# Mutating a minibinder against a DUF5615 domain protein

The binder covers a surface made of a helix, a loop and a strand near the C-terminus of its target, a DUF5615 domain-containing protein from Bacteroidota. All structures and binding effects here come from computation, and none is an experimental finding.

Target sequence: MKILANENFPKASIQWLRERHVDIISVGEHYSGSKDEEVMNLAIQENRTILTFDRDYGELIFKKGYKPLAGVVYFRWNSFTPEAPGQFIHELLTNADVQLTGNFSVIDENFIIRQRKI

Starting binder, 70 residues: KKKKKKKKKKKKKMKRRLRRLIKLLRALARLTGKRQVTIIFEDEDGEVTKAIRVYIDDDDDEVVVVEEEQ

A model of the two together, with the target as the first chain:
Amino acid sequence: MKILANENFPKASIQWLRERHVDIISVGEHYSGSKDEEVMNLAIQENRTILTFDRDYGELIFKKGYKPLAGVVYFRWNSFTPEAPGQFIHELLTNADVQLTGNFSVIDENFIIRQRKI
Amino acid sequence: KKKKKKKKKKKKKMKRRLRRLIKLLRALARLTGKRQVTIIFEDEDGEVTKAIRVYIDDDDDEVVVVEEEQ
């Protein structure tokens, strides 16, 4: 599973995932200031699952027709330890039949995960 | 003493997948008080097709897995 972390994804989560051998590219490390459309296009080209705290990705998919078929995960979290998003997503990534691929997944602070097919 | 609140539906592959979510849930319960994780699957029209709920039972602190499909 290949990941693209959007700019605001916590650095501690990225490190936690890399220690567990997750293939992850960080927009904040290499592409700072990229627009959401640019991040989307990169993810599509490289078949990477997007991790983001930015609500705009749903509109790009369902209104503007982008098809990031590797999946998008949108965390609706306001308060968390910097490692928590990485720890949570790792549990989902190691579970092959909880499909991040092909889905727009919204994760809220009550740990309700809504998945909608792209 | 065990209570069943909802029907349980386990497949071999699903059972293995949920083990790590159970560990995360127990850690979160100690730190935050959250005792449940729920996964809701929607089709391309936004209609719910499946839900998986993993929670710690208040009566005996056992983890319960409930899976419902339409």

At the start, the binder's first strand pairs with the target strand from Phe111 to Gln115. Its first helix lies against the target's Phe88, Glu91 and Phe111 and reaches the loop residue Asp97. Each mutant is made from, and compared with, the parent sequence, meaning the best binder so far.

## 1. I40D and D43Y

What follows from I40D in the first strand and D43Y in the loop after it?

Prediction: The mutant ranks lower and has no reliable pose. In the parent sequence, Ile40 rests on the target's Ile112 and Arg114 and makes backbone hydrogen bonds to its Ile113 and Gln115, while Asp43 only grazes the target's Arg116. Aspartate favors strands poorly and offers little nonpolar surface, so I40D is a plausible cause, though it is not tested alone.

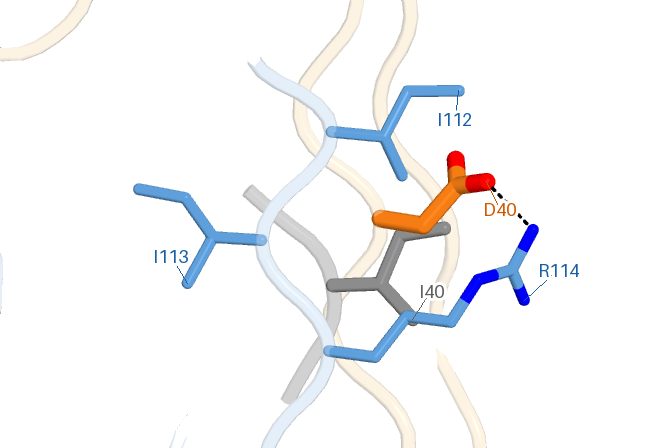
I40D is shown near the target's Ile112, Ile113 and Arg114, with the old side chain gray, the new one orange and target residues blue. Throughout, dashed lines are the polar contacts of just the one model drawn; the description keeps to bonds found in a majority of the models.

## 2. L28E

How does the first helix respond to L28E?

Prediction: The modelled interaction gets weaker, and the binder cannot be placed with confidence. Its Leu28 sits against the target's Phe111. Glutamate probably suits this spot badly because a carboxylate pressed against an aromatic ring gives up water without gaining a charged partner.

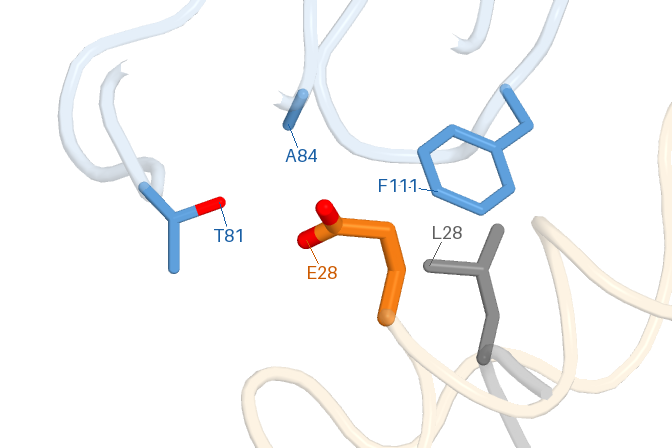
L28E appears with the target's Thr81, Ala84 and Phe111.

## 3. L21F and I40R

What do L21F in the first helix and I40R in the first strand do together?

Prediction: The pair underperforms in silico, leaving the pose uncertain. The binder's Leu21 only brushes the target's Glu91 and Leu92, and a phenyl ring may be too bulky there. Arginine at position 40 would bring positive charge beside the target's Arg114. Both charged replacements for Ile40 hint at a nonpolar preference, but each comes with a second mutation.

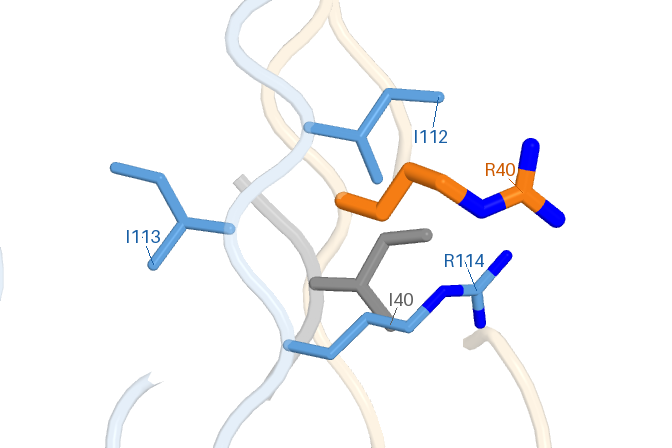
I40R is drawn beside the target's Ile112, Ile113 and Arg114.

## 4. L18I and D43E

What comes of L18I in the first helix plus D43E in the loop?

Prediction: This mutant is predicted to bind more weakly, with no dependable pose. The binder's Leu18 and Asp43 make only glancing contact, with the target's Asn95 and Arg116 respectively. Isoleucine favors helices less than leucine does, but the contacts do not explain the result.

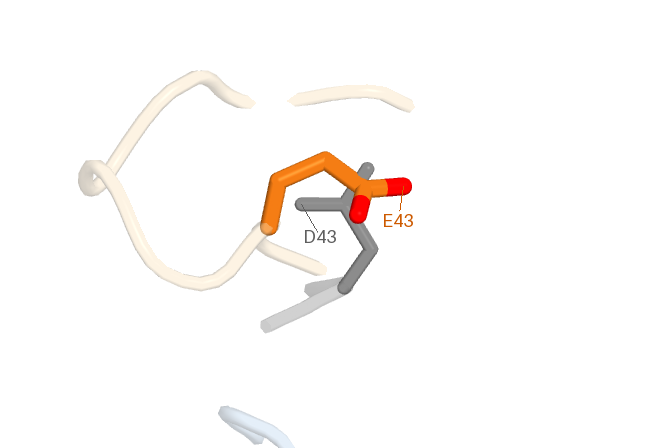
D43E is shown with no target residue close enough to draw.

## 5. R19K and T38G

How does the binder fare with R19K in the first helix and T38G in the first strand?

Prediction: It ranks about the same. Position 19 has no lasting target contact either way. Gly38 keeps the backbone hydrogen bond to the target's Ile113, but loses the one to Phe111 and threonine's packing on Ile112. The binder's Leu24, Leu28 and Lys34 also lose contacts. Its Arg20 and Leu21 now meet the target's Asp97, the arginine through a salt bridge, which may compensate. The parent sequence stays.

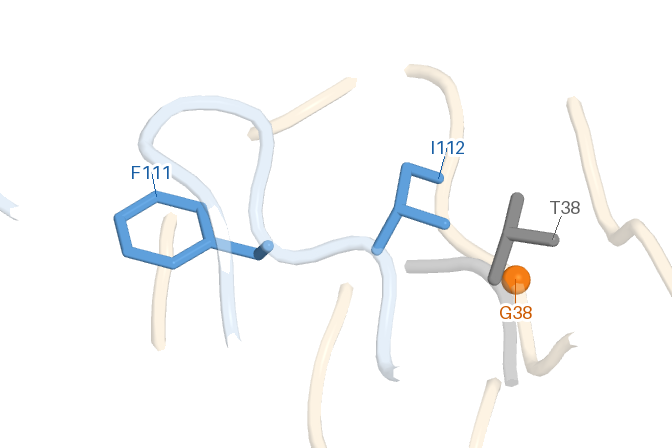
T38G is pictured with the target's Phe111 and Ile112.

## 6. V37M and E44K

What is the effect of V37M in the first strand with E44K in the loop?

Prediction: The mutant is predicted to bind much more tightly and becomes the parent sequence. Met37 rests on the target's Phe111, as valine did. Lys44 keeps the backbone hydrogen bond to the target's Arg116 and adds packing against its Lys117 and Ile118, perhaps through lysine's long hydrocarbon stem.

The binder's helix contacts shift too: Leu24 trades the target's Phe88 for Leu92, Ala27 meets Glu91, and Leu31 meets Gln87. The binder's Lys34 loses its hydrogen bond to the target's Asn110. Neither mutation can be credited alone.

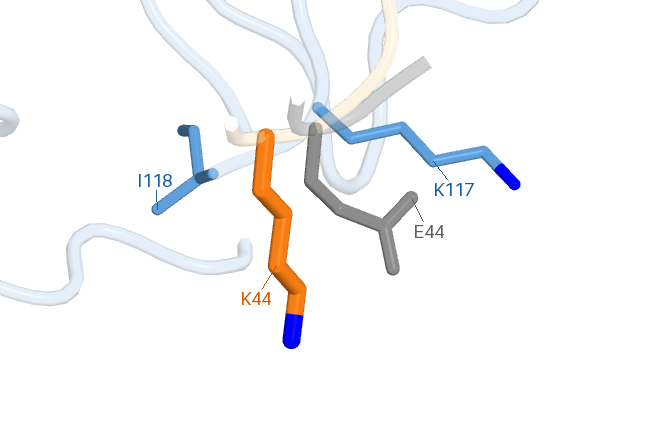
E44K is shown alongside the target's Lys117 and Ile118.

## 7. R17D and L24E

What happens when the first helix takes both R17D and L24E?

Prediction: The modelled interaction gets far weaker, and no trustworthy pose emerges. In the parent sequence, Arg17 lies against the target's Asp97, and Leu24 against its Glu91 and Leu92. Each mutation would put an acid next to a target acid, so repulsion is a likely cost, along with the loss of leucine's packing.

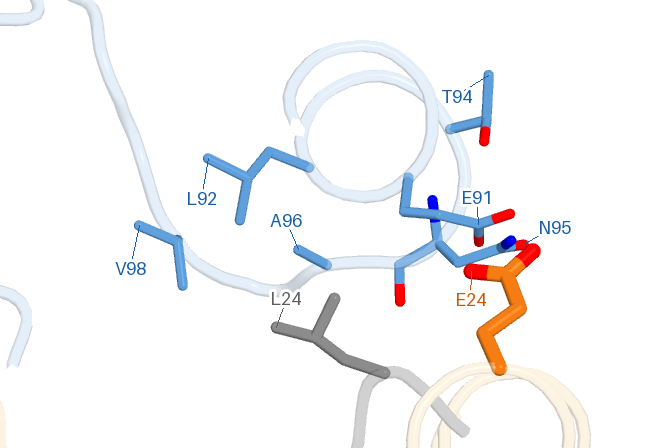
L24E, laid onto the earlier design's pose, is shown with the target's Glu91, Leu92, Asn95 and Val98.

## 8. E42D

What does E42D do at the end of the first strand?

Prediction: The mutant ranks lower. Like glutamate, Asp42 forms a salt bridge with the target's Arg114, touches its Arg116 and makes a backbone hydrogen bond to its Gln115. It adds packing on Arg114, but the backbone bond to the target's Lys117 disappears. The shorter side chain may keep its charge partner at the expense of strand pairing.

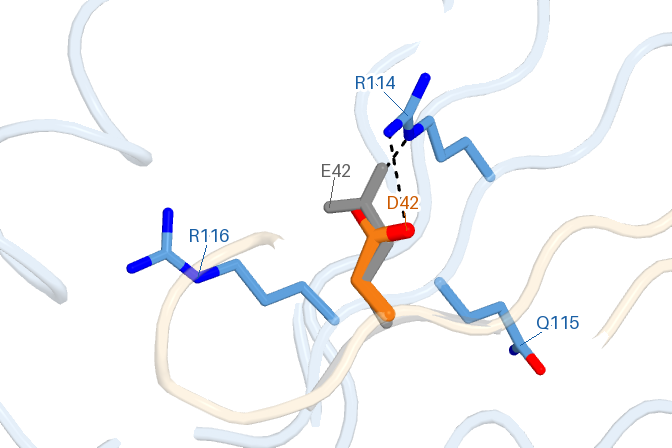
E42D is drawn with the target's Arg114, Gln115 and Arg116.

## 9. L24I and A27R

How do L24I and A27R, a turn apart in the first helix, affect the design?

Prediction: Together they underperform in silico. Arg27 adds a salt bridge to the target's Glu91, which alanine merely touched. Ile24 still meets Glu91 but exchanges the target's Leu92 for Asn95, and the binder's Leu31 loses the target's Gln87. The new charge pair apparently does not make up for the altered packing.

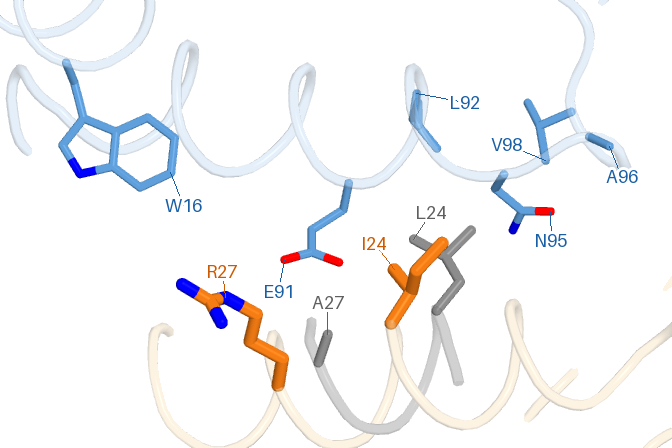
L24I and A27R appear with target residues including Glu91, Leu92 and Asn95.

## 10. R20Q and E42Q

What results from R20Q in the first helix and E42Q in the first strand?

Prediction: The modelled interaction is essentially unchanged, so the parent sequence stays. Arg20 only skims the target's loop, whereas Gln20 hydrogen-bonds to Thr94, Asn95 and Ala96 there. Gln42 loses the salt bridge to the target's Arg114 but keeps the backbone bonds to its Gln115 and Lys117. Taken with E42D, this suggests that length matters more than charge at position 42, although Gln20 could be masking a loss.

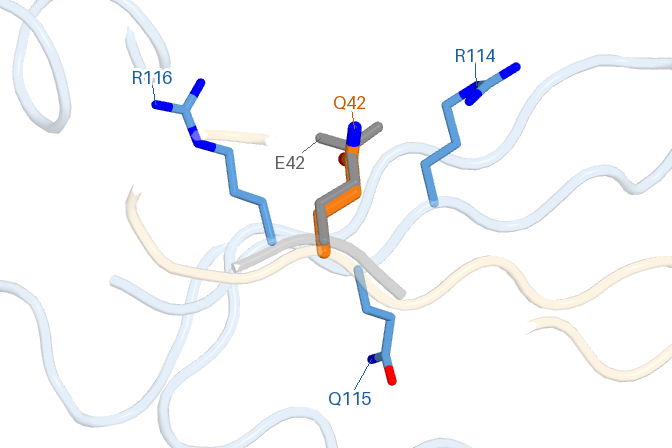
E42Q is pictured near the target's Arg114, Gln115 and Arg116.

## 11. R20N and M37Q

What about R20N in the first helix combined with M37Q in the first strand?

Prediction: The mutant ranks higher, and both mutations are carried forward. Where arginine hardly engages, Asn20 hydrogen-bonds to the target's Asp97 and, through the backbone, to its Asn95. A small amide may fit this polar loop well. Gln37 stays on the target's Phe111.

The binder's Leu24 gains the target's Val98, and its Leu31 and Thr32 gain Phe88. Its Ala27 loses the target's Glu91, while its Leu28 and Thr38 lose their contacts with Phe111. Each mutation's share in the outcome is unknown.

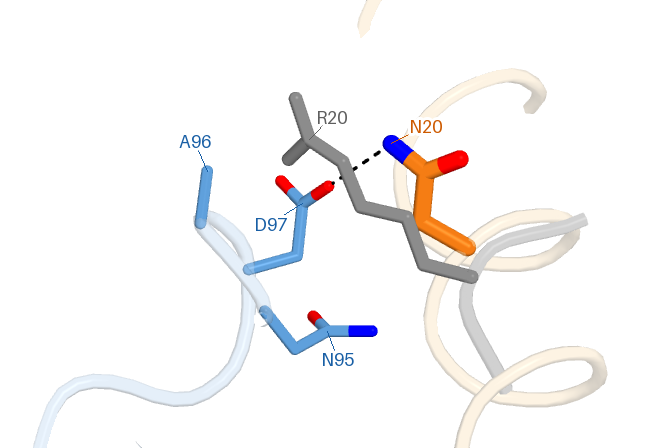
R20N is shown beside the target's Asn95, Ala96 and Asp97.

## 12. E42T and K44E

How does the design respond to E42T and K44E, where the first strand turns into the loop?

Prediction: It is predicted to bind far more weakly and lacks a credible pose. Threonine is shorter than Glu42 and cannot form its salt bridge to the target's Arg114. K44E removes the lysine that lies along the target's Lys117 and Ile118. Either change could loosen this end of the interface.

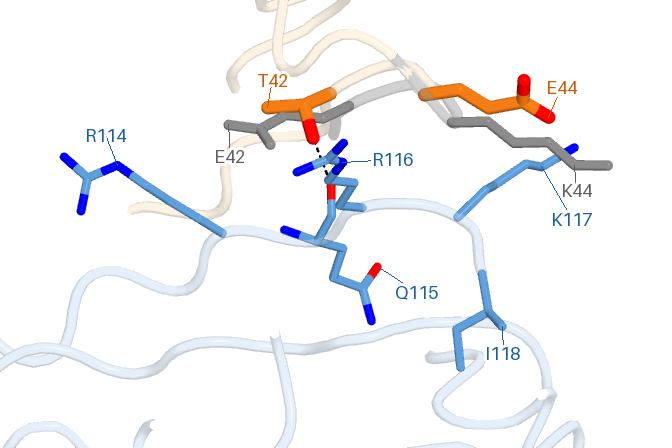
E42T and K44E are drawn with the target's Arg114 through Ile118.

## 13. D45E

What does D45E do further along the same loop?

Prediction: The ranking holds about level, and the mutation is not kept. Both acids only graze the target's Arg116, so the extra methylene seems to find nothing useful to reach.

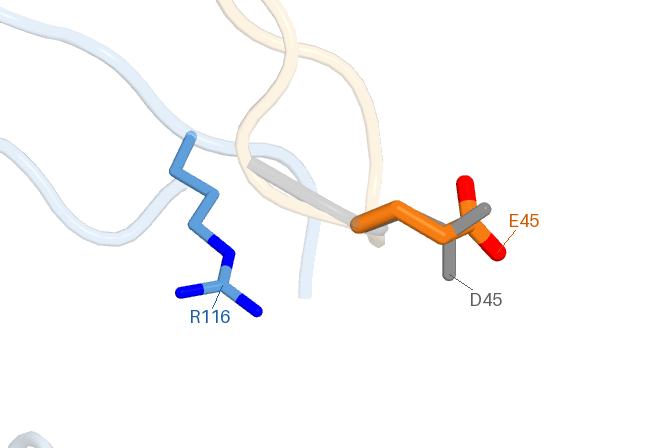
D45E appears with the target's Arg116.

## 14. D45E and A51V

What if D45E is joined by A51V in the second strand?

Prediction: The mutant performs comparably in silico, and the parent sequence stands. Glu45 again just brushes the target's Arg116. Valine generally suits strands, but position 51 makes no persistent target contact with either side chain.

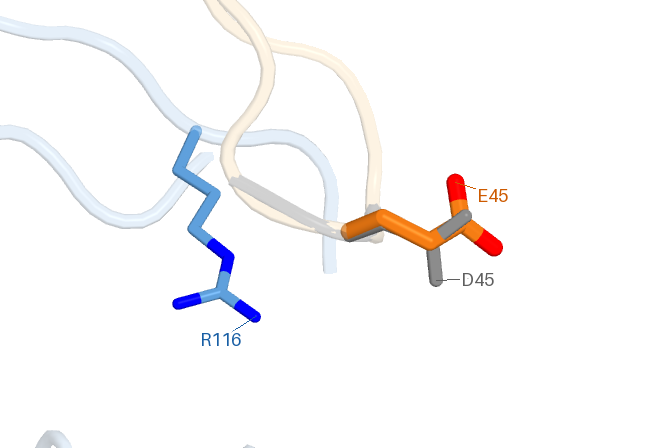
The D45E mutation of this pair is shown near the target's Arg116.

## 15. V54L

What is the effect of V54L in the second strand?

Prediction: The modelled interaction gets stronger, and this mutant becomes the parent sequence. Neither side chain touches the target consistently, and the only contact change is that the binder's Leu24 leaves the target's Asn95. Leucine might improve packing within the binder, but the interface does not account for the gain.

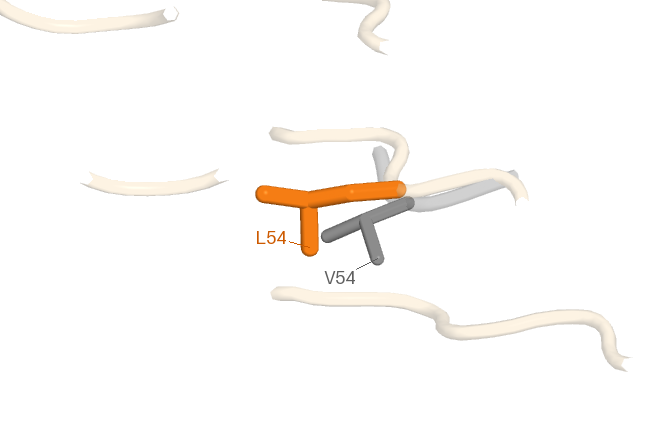
V54L is pictured with no target residue near enough to draw.

## 16. Q37Y and E42H

How do Q37Y and E42H, at opposite ends of the first strand, play out?

Prediction: The mutant ranks far lower, with no well-defined pose. Gln37 now only skims the target's Phe111, and tyrosine adds considerable bulk there. Histidine lacks the charge that pairs the binder's Glu42 with the target's Arg114, and its ring may disturb the neighboring backbone bonds. The two effects cannot be separated.

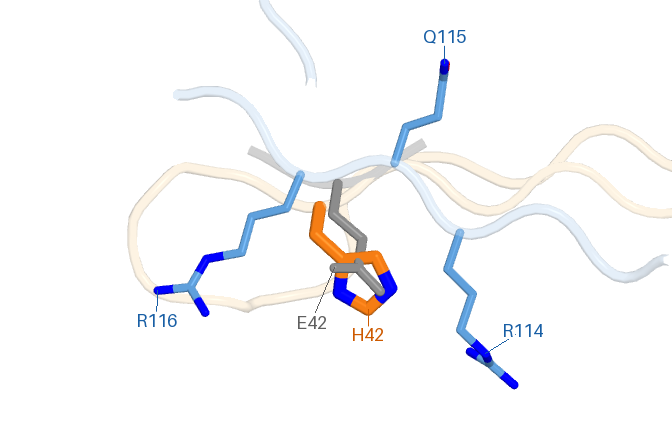
E42H is shown with the target's Arg114, Gln115 and Arg116.

## 17. L21I and T38G

What comes of L21I in the first helix alongside T38G?

Prediction: Predicted binding is about the same, and neither mutation is kept. Position 21 switches from the target's Asp97 to Val98, a more natural partner for a nonpolar side chain. Gly38 again loses the target's Ile112 but keeps the backbone bond to Ile113. The binder's Ile39 gains packing on the target's Val98 and Gln115, and its Glu42 on Arg114, possibly balancing that loss.

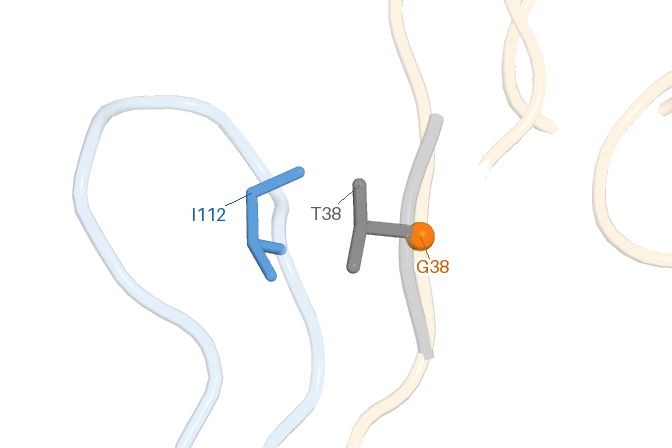
T38G is drawn next to the target's Ile112.

## 18. K3P and T38G

And how does T38G fare with K3P, near the start of the first helix?

Prediction: This combination is predicted to bind more weakly. Position 3 has no regular target contact, and Gly38 behaves as in the previous mutant. The binder's Glu42 gains packing on the target's Arg114, but its Arg17 loses a salt bridge to the target's Asp97. Since the other T38G mutants hold level, helix disturbance by proline is a reasonable but unproven explanation.

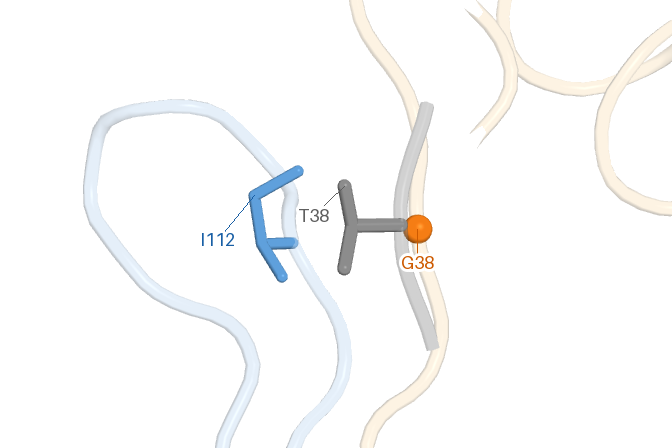
The T38G mutation of this pair appears with the target's Ile112.

## 19. L24T and L31N

What do L24T and L31N do along the first helix?

Prediction: The mutant underperforms by a wide margin in silico and has no reliable pose. In the parent sequence, Leu24 fits against the target's Glu91, Leu92 and Val98, and Leu31 against its Gln87 and Phe88. Threonine and asparagine are smaller, more polar and less suited to helices, so they probably cover this surface poorly.

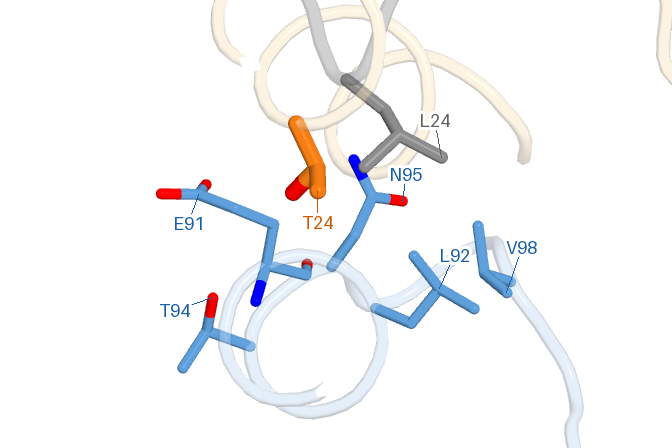
L24T, laid onto the earlier design's pose, is shown with the target's Glu91, Leu92, Asn95 and Val98.

## The best design

The best design is mutant 15, which differs from the start by R20N, V37Q, E44K and V54L. It ranks far higher than the starting binder, and its interface is predicted with confidence.

Final sequence: KKKKKKKKKKKKKMKRRLRNLIKLLRALARLTGKRQQTIIFEDKDGEVTKAIRLYIDDDDDEVVVVEEEQ

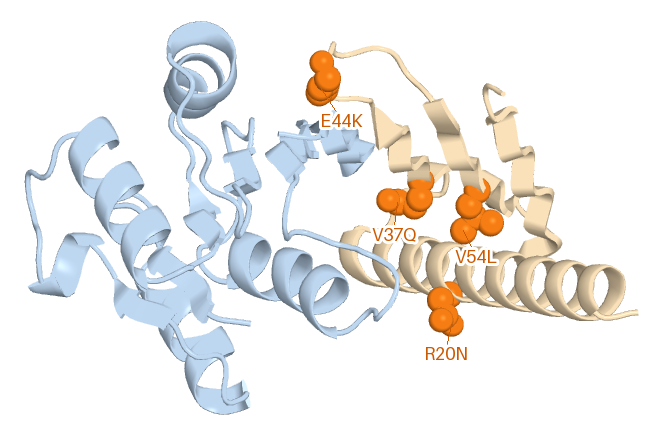
The whole final complex shows the target in pale blue and the binder in pale orange, with side chains that differ from the start as orange spheres.

## What this target wants from a binder

The predictions favor a binder strand whose positions 38, 40 and 42 make backbone hydrogen bonds to the target's Ile113, Gln115 and Lys117. Nonpolar Ile40 and the long side chain of Glu42 suit this strand, and glutamine is tolerated at 42 in one combination. The best design follows the strand with Lys44, which lies against the target's Lys117.

On the binder's helix, they favor leucines at 24, 28 and 31 to cover the target's Phe88, Leu92 and Val98. The target's loop around Asp97 suits polar partners, here the binder's Arg17 and Asn20. Away from the interface, leucine is favored over valine at binder position 54.

The predictions argue against glutamate at binder position 28 and aspartate at 42. Less certainly, because these changes come in pairs, they also disfavor an acid at 17, charge at 40, threonine or histidine at 42, and polar residues at 24 and 31.